# Mutations in an antibody Fv against a polymerase nucleotidyl transferase domain-containing protein

The target is a polymerase nucleotidyl transferase domain-containing protein from unclassified Bacteroidota.

Target sequence: MDEILLNTNKIVLGQVKSALEKTFKHEIKDVILFGSRAKGNANKYSDYDILLILNKDQYDWKYKHKIMGVIYDIELEKNVYIDIHILSEHELKNTLRGTQQIFTSAVKHGVYA

Starting Fv, with heavy (HC) and light (LC) chains each numbered sequentially: VH: QVQLVQSGAEVKKPGSSVKVSCKASGGSLNRFGISWVRQAPGQGLEWMGWIIRSYGTTNYAQKFQGRVIITADESSNTAYMELNSLKSEDTAVYYCAKLNVLVLSPELLPFGPTADIWGQGTMVTVSS VL: DIVLTQTPLSLPVSLGDQASISCRSSQSVVDSNGDTWLHWYLQKPGQSPKLLIYKVSKRYSGVPDRFSGSGSGTDFTLKISRVEAEDLGVYFCSQLDNDSRITFGAGTKLELK

In silico complex, binder last:
């Protein structure tokens, strides 16, 4: 695995977490990189597949819109492409959505910020 | 990063049509939109329209409504702009530009598209 | 349609000067979410336009901090703190209206005295 690309992935992942925590504080539980960049088969142009785990049990479209605004700005400011997936801790543990393999795999094998 | 490569220069006669292609690499047309902007020699930028495949929508500048057709082929990752009934004043460089958008549900207001990455431009000359 | 009026149309400078370019819209460019989709582009001779500033004041990836944008309502300004040779060219403002239609200002040519 390219050490420069791995370091770049961690820097971007940390920037995403930092930007989200600046606005949402403790409501951000985990920011997890998964997909090709986490598996080591990406190039520098590959998407950042990111799972965001929230401490909140419920959130509405306005809350989601604010999160997406932070991601929008990072994409333009860092010239990166982010595919963000949002899941509450409640959804992860207590709903059928949390059982999907994409999310369970990301939680178990992903790179935590 | 995304790169946009446009088809080559064209010389056209008045009354004919032109179809300019814009092939994307480094990203998928189902993740961003494509805007078309033209620039006549020595003049400013004139927006023609955009297509955002993820929204299922196309939007045209009023001036070009009925003359321009903007499409995208996801399988070839290529957008197209076709301009019909060409006139000498349509002589211009035609640019495609990537629109940064977020994929949102239909119930949410979309973020405003921002043109960040531009193709190299395609010169279209209309002369008799 | 919203009309963007740029002043001046031509701005002669010496290298190292401060430069200021105005963009005035015929009506408010604030969307229903409170976002202002007013952007600035630079087009160097023989080149495609390049994004400099998006959403009034945010610098695009790789844009030096000598570029700054400001404004609100209908009046917007791009400033260059110390003009360098690479900054010469034509500056355009652009906006997105409530129907998601884009318009551009006529451009301001930044050129040497």

All structures and effects on binding described here are computed predictions, not laboratory measurements.

## Step 1: HC L109->K

For the HC L109->K variant, predicted affinity rises relative to the starting design. Neither side chain at this CDR-H3 position contacts the target steadily, and HC T114 loses its backbone hydrogen bond to target Y72 and its packing against target L76. The contacts therefore do not explain the gain. The variant becomes the baseline, on which further mutations are made.

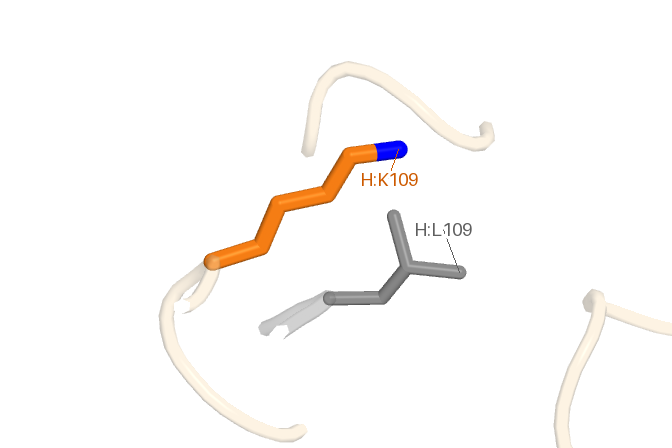
HC L109->K, with the old side chain gray and the new one orange; target residues, blue in other close-ups, are too distant to appear. These views use one predicted model apiece and draw its polar contacts as dashes; the description keeps to bonds found in a majority of the models.

## Step 2: HC T114->Y

Once HC T114->Y is introduced, the Fv is predicted to bind far more loosely. The CDR-H3 threonine hydrogen-bonds to target Y72, whereas the variant cannot be placed reliably on the target. A bulky ring probably does not fit where the small hydroxyl side chain sits. The baseline keeps threonine.

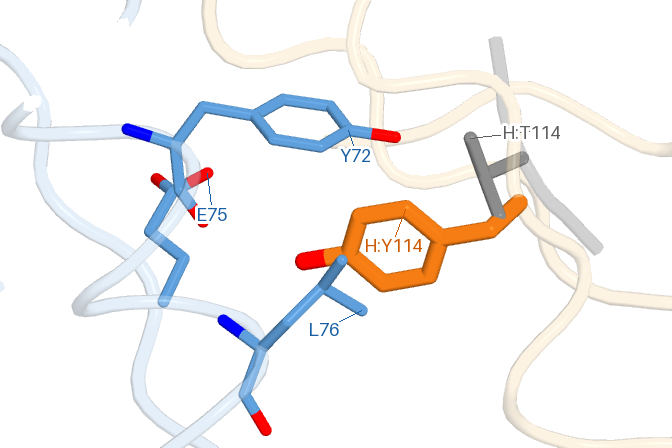
HC T114->Y, overlaid on the earlier pose, with target Y72, E75 and L76.

## Step 3: HC L108->Y

HC L108->Y appears inconsequential for predicted binding. The CDR-H3 leucine only grazes target W61, while tyrosine packs against it, and HC F32 gains contact with target Y81. The added aromatic packing brings no evident benefit, and the mutation is not retained.

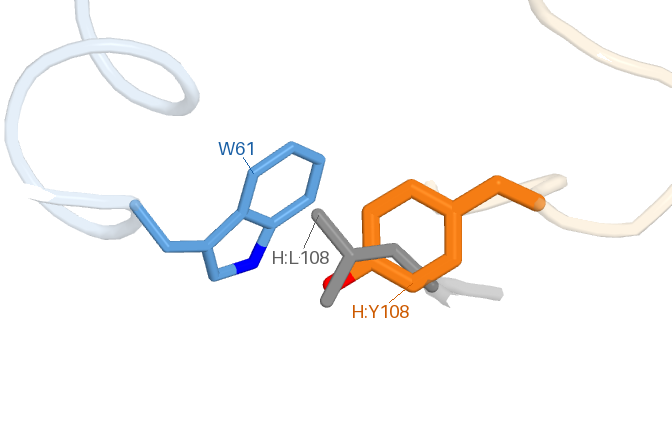
HC L108->Y beside target W61.

## Step 4: LC Y54->A

For the LC Y54->A variant, computed affinity falls below the baseline. This CDR-L2 tyrosine lies against target D73 and L76 and hydrogen-bonds to target E77; alanine scarcely reaches L76. LC S61 gains contacts with target L76 and K78, but HC R31 and D116 lose packing against target D47 and L76, respectively. The ring's coverage of the target helix seems to matter, and tyrosine stays.

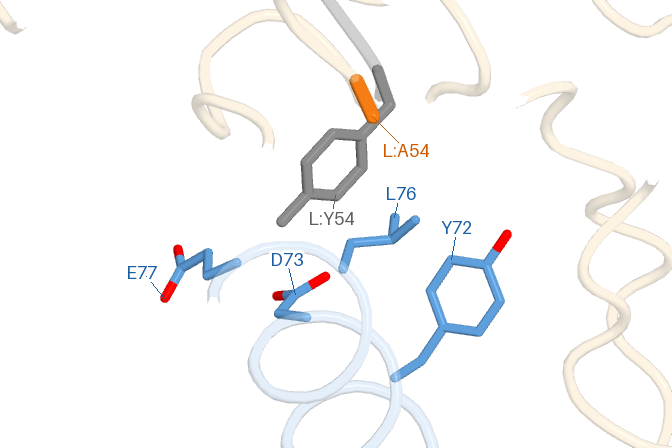
LC Y54->A with target Y72, D73, L76 and E77.

## Step 5: LC W37->V

With LC W37->V in place, the Fv is expected to bind much more weakly. The framework tryptophan rests against target Y72, and the valine variant yields no dependable binding arrangement. Valine is presumably too small to replace the indole as a support for that ring. The mutation is discarded.

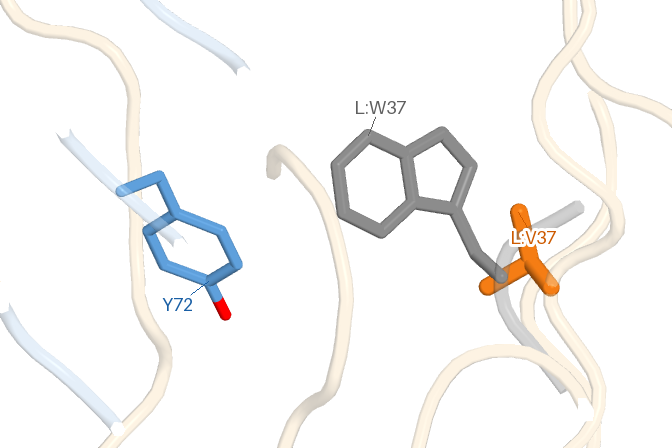
LC W37->V beside target Y72.

## Step 6: HC N100->F/HC G112->L

HC N100->F/HC G112->L appears highly detrimental to predicted binding. In the baseline CDR-H3, N100 packs against target Y72, E75 and L76, and the backbone of HC G112 hydrogen-bonds to target Y72. The variant's position on the target is uncertain. Larger side chains may crowd that tyrosine or distort the loop, but neither mutation can be blamed alone, and both are dropped.

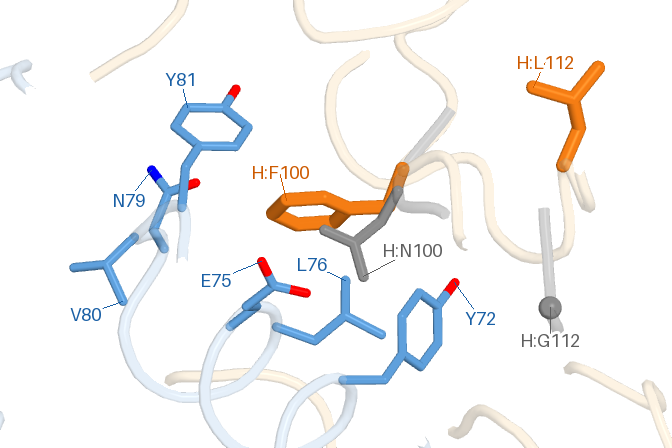
HC N100->F/HC G112->L with target Y72, E75, L76, N79, V80 and Y81.

## Step 7: LC R59->N

For the LC R59->N variant, modelled affinity stays about level with the baseline. The framework arginine only brushes target E77, and asparagine makes no persistent contact, suggesting that the positive charge contributes little here. The baseline is unchanged.

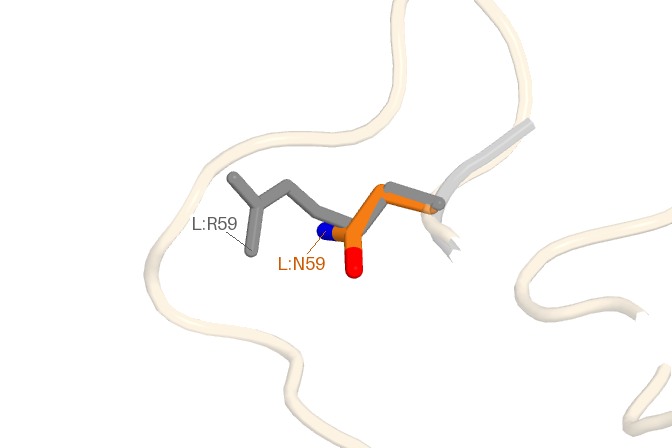
LC R59->N, with the old binder overlaid on the new pose and no target residue near enough to draw.

## Step 8: HC P113->F/HC D116->L

Once HC P113->F/HC D116->L is introduced, the Fv is predicted to bind more tightly. In CDR-H3, position 113 remains in marginal contact with target Y72, and position 116 still packs against target L76. HC T114 recovers its backbone hydrogen bond to target Y72 and its contact with L76. HC L102 now reaches target H65, while HC L104 leaves target M68 and HC F111 leaves both H65 and M68.

Leucine is plausibly a better neighbour than charged aspartate for the nonpolar target L76, although the two mutations' contributions cannot be separated. Both enter the baseline.

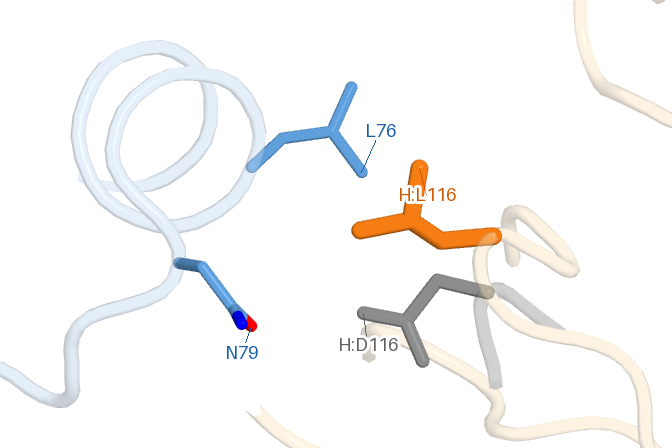
HC D116->L with target L76 and N79.

## Step 9: HC V101->I/LC Y54->N

HC V101->I/LC Y54->N appears detrimental to modelled binding. Either residue at HC 101, in CDR-H3, merely skims target Y72. LC N54 keeps contact with target L76 but loses the tyrosine's packing and hydrogen bond to target D73, with which LC K55 gains a salt bridge. The resemblance to step 4 points to loss of the ring, though an effect of HC I101 is not excluded. Neither mutation is kept.

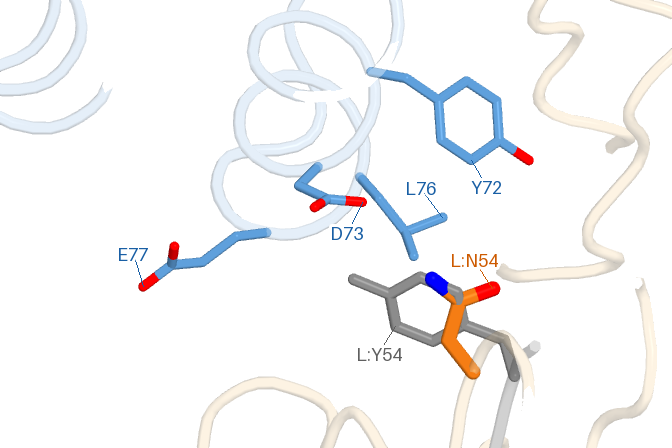
LC Y54->N with target Y72, D73, L76 and E77.

## Step 10: LC D35->Y

For the LC D35->Y variant, predicted affinity drops relative to the baseline. The CDR-L1 aspartate hydrogen-bonds to target H65; tyrosine instead packs against target H65 and G69 and bonds to the backbone of target K66. LC N33 picks up a hydrogen bond to target H65, among other gains, but HC L102 loses contact with that histidine and LC Y54 loses its bond to target D73. A compact carboxylate may suit the histidine better than a large ring does. Aspartate is retained.

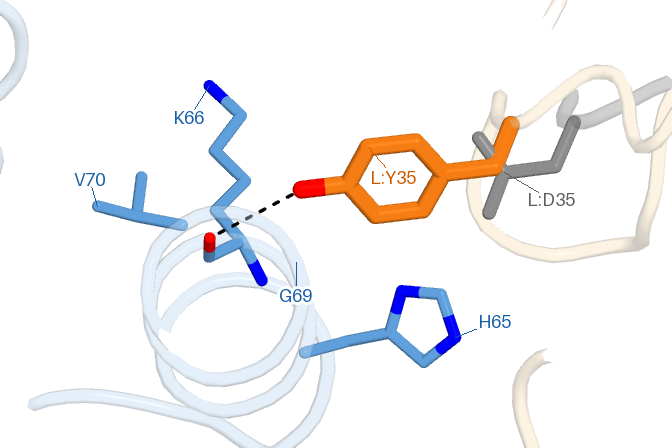
LC D35->Y with target H65, K66, G69 and V70.

## Step 11: HC F32->V/HC L102->K

With HC F32->V/HC L102->K in place, the Fv is expected to bind much as before. In CDR-H1, valine gives up the phenylalanine's contact with target Y81. In CDR-H3, lysine trades packing against target H65, M68 and Y72 for a salt bridge to target E75 and a hydrogen bond to the target I82 backbone.

The pose shifts: among other changes, HC R31 gains a salt bridge to target D83 and LC D35 loses its bond to target H65. The new polar contacts may roughly offset the losses. The pair is not carried forward.

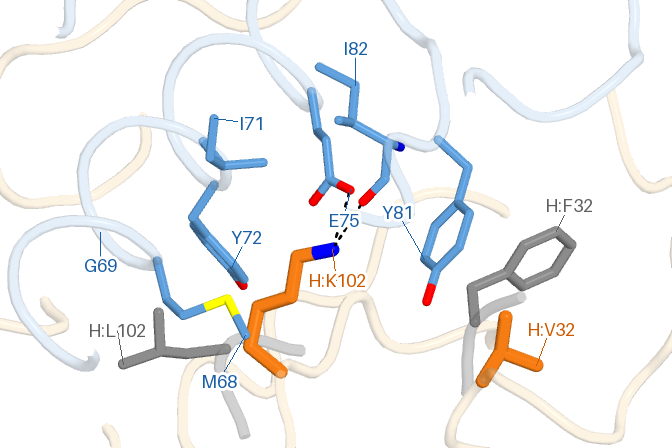
HC F32->V/HC L102->K with target residues including M68, Y72, E75, Y81 and I82.

## Step 12: HC L102->P/LC Y60->S

HC L102->P/LC Y60->S appears severely detrimental to predicted binding. Proline retains contact with target Y72 but not H65 or M68, and serine in the LC framework loses the tyrosine's packing against target L76. Because the lysine variant tolerates losing the leucine's contacts, proline's constraint on the CDR-H3 backbone is a plausible cause, though it is not isolated. The baseline stands.

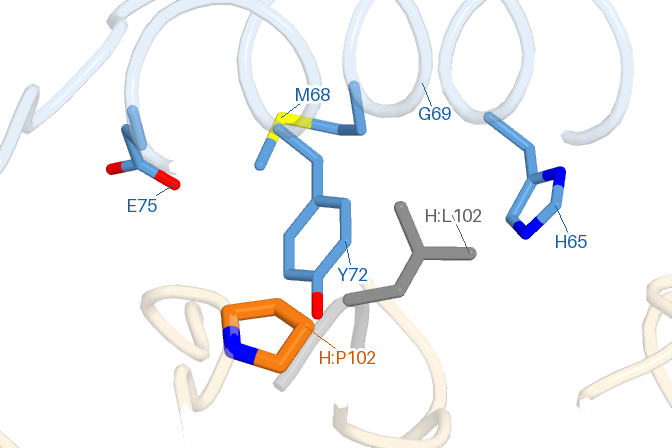
HC L102->P with target H65, M68, G69, Y72 and E75.

## Step 13: LC N33->W

For the LC N33->W variant, computed affinity is about unchanged. The CDR-L1 asparagine touches target H65, and tryptophan extends this contact to target W61 and K62. Meanwhile, LC Y54 gains packing against target E77 but loses its hydrogen bond to D73. As in step 3, more aromatic surface near target W61 offers no net advantage, and the mutation is left out.

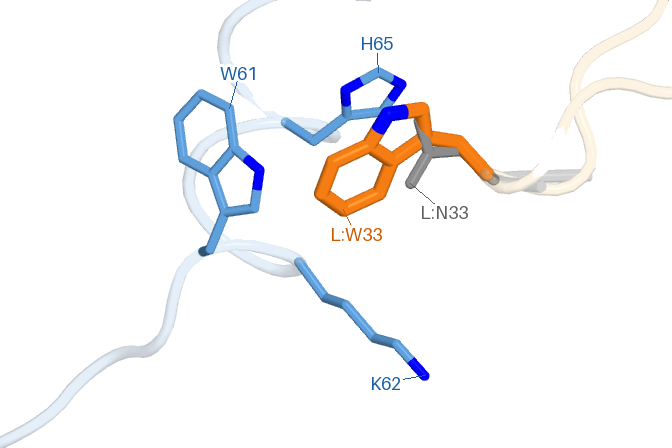
LC N33->W with target W61, K62 and H65.

## Step 14: HC R31->W/LC Y54->N

Once HC R31->W/LC Y54->N is introduced, the Fv is predicted to bind more loosely. Tryptophan in CDR-H1 preserves packing against target D47 and Y81 but cannot form the arginine's salt bridge to D47. LC N54 again keeps target L76 and loses D73. HC L104 and F111 gain contacts around target H65, while LC D35 loses its bond there. Removing LC Y54 could account for the decline, so the salt bridge's value remains unresolved. Both mutations are discarded.

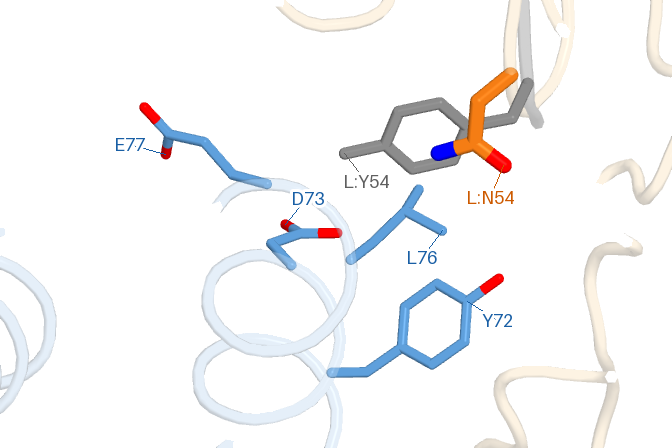
LC Y54->N near target Y72, D73, L76 and E77.

## Step 15: LC Y60->G

LC Y60->G appears beneficial to predicted binding. Glycine gives up the tyrosine's contact with target L76, yet new packing forms between HC L116 and target N79, LC Y54 and target Y72, and LC S61 and target E77. Removing the ring, or freeing the backbone, may let these residues settle closer. This also suggests that proline is the larger problem in step 12, although serine need not behave like glycine. The mutation joins the baseline.

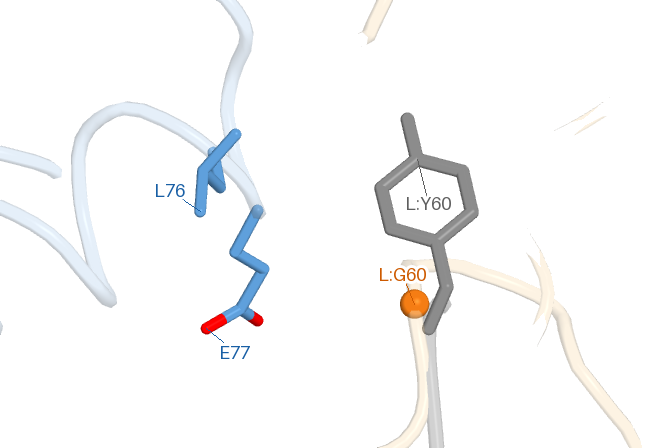
LC Y60->G with target L76 and E77.

## Final design: HC L109->K/HC P113->F/HC D116->L/LC Y60->G

The best design combines steps 1, 8 and 15. It is predicted to bind far better than the starting Fv, and its interface is modelled with confidence.

Final sequence: VH: QVQLVQSGAEVKKPGSSVKVSCKASGGSLNRFGISWVRQAPGQGLEWMGWIIRSYGTTNYAQKFQGRVIITADESSNTAYMELNSLKSEDTAVYYCAKLNVLVLSPELKPFGFTALIWGQGTMVTVSS VL: DIVLTQTPLSLPVSLGDQASISCRSSQSVVDSNGDTWLHWYLQKPGQSPKLLIYKVSKRGSGVPDRFSGSGSGTDFTLKISRVEAEDLGVYFCSQLDNDSRITFGAGTKLELK

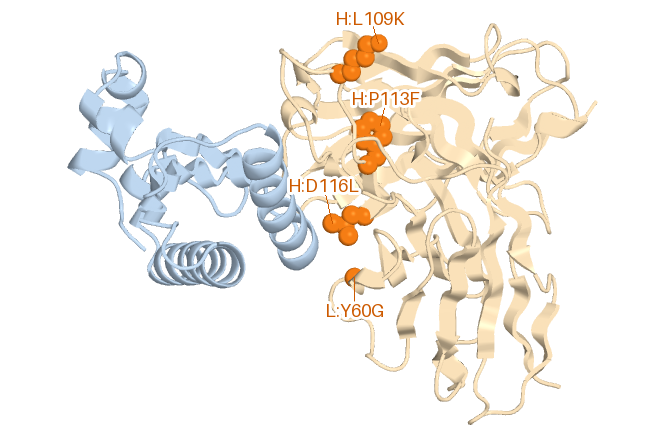
The final complex, with the target pale blue, the binder pale orange and side chains that differ from the start as orange spheres.

The predictions favor a binder that closely surrounds target Y72 and covers D73 and L76 on the same helix. Around target Y72, this means a large aromatic at LC W37, a small hydroxyl side chain at HC T114, and compact residues at HC N100 and G112, whose backbones supply hydrogen bonds. Target D73 pairs with the tyrosine at LC Y54 and the positive charge of LC K58, while target H65 is better served by aspartate than by tyrosine at LC 35.

Near target L76, the predictions favor glycine at LC 60 and nonpolar HC L116, the latter tested only together with HC F113. Lysine is also preferred to leucine at HC 109, away from the contacts. They argue against adding bulk at HC 114 or at HC 100 and 112 together, shrinking LC W37 or Y54 and, less certainly, placing proline at HC 102. Larger aromatics near target W61 add contact without improving predicted affinity.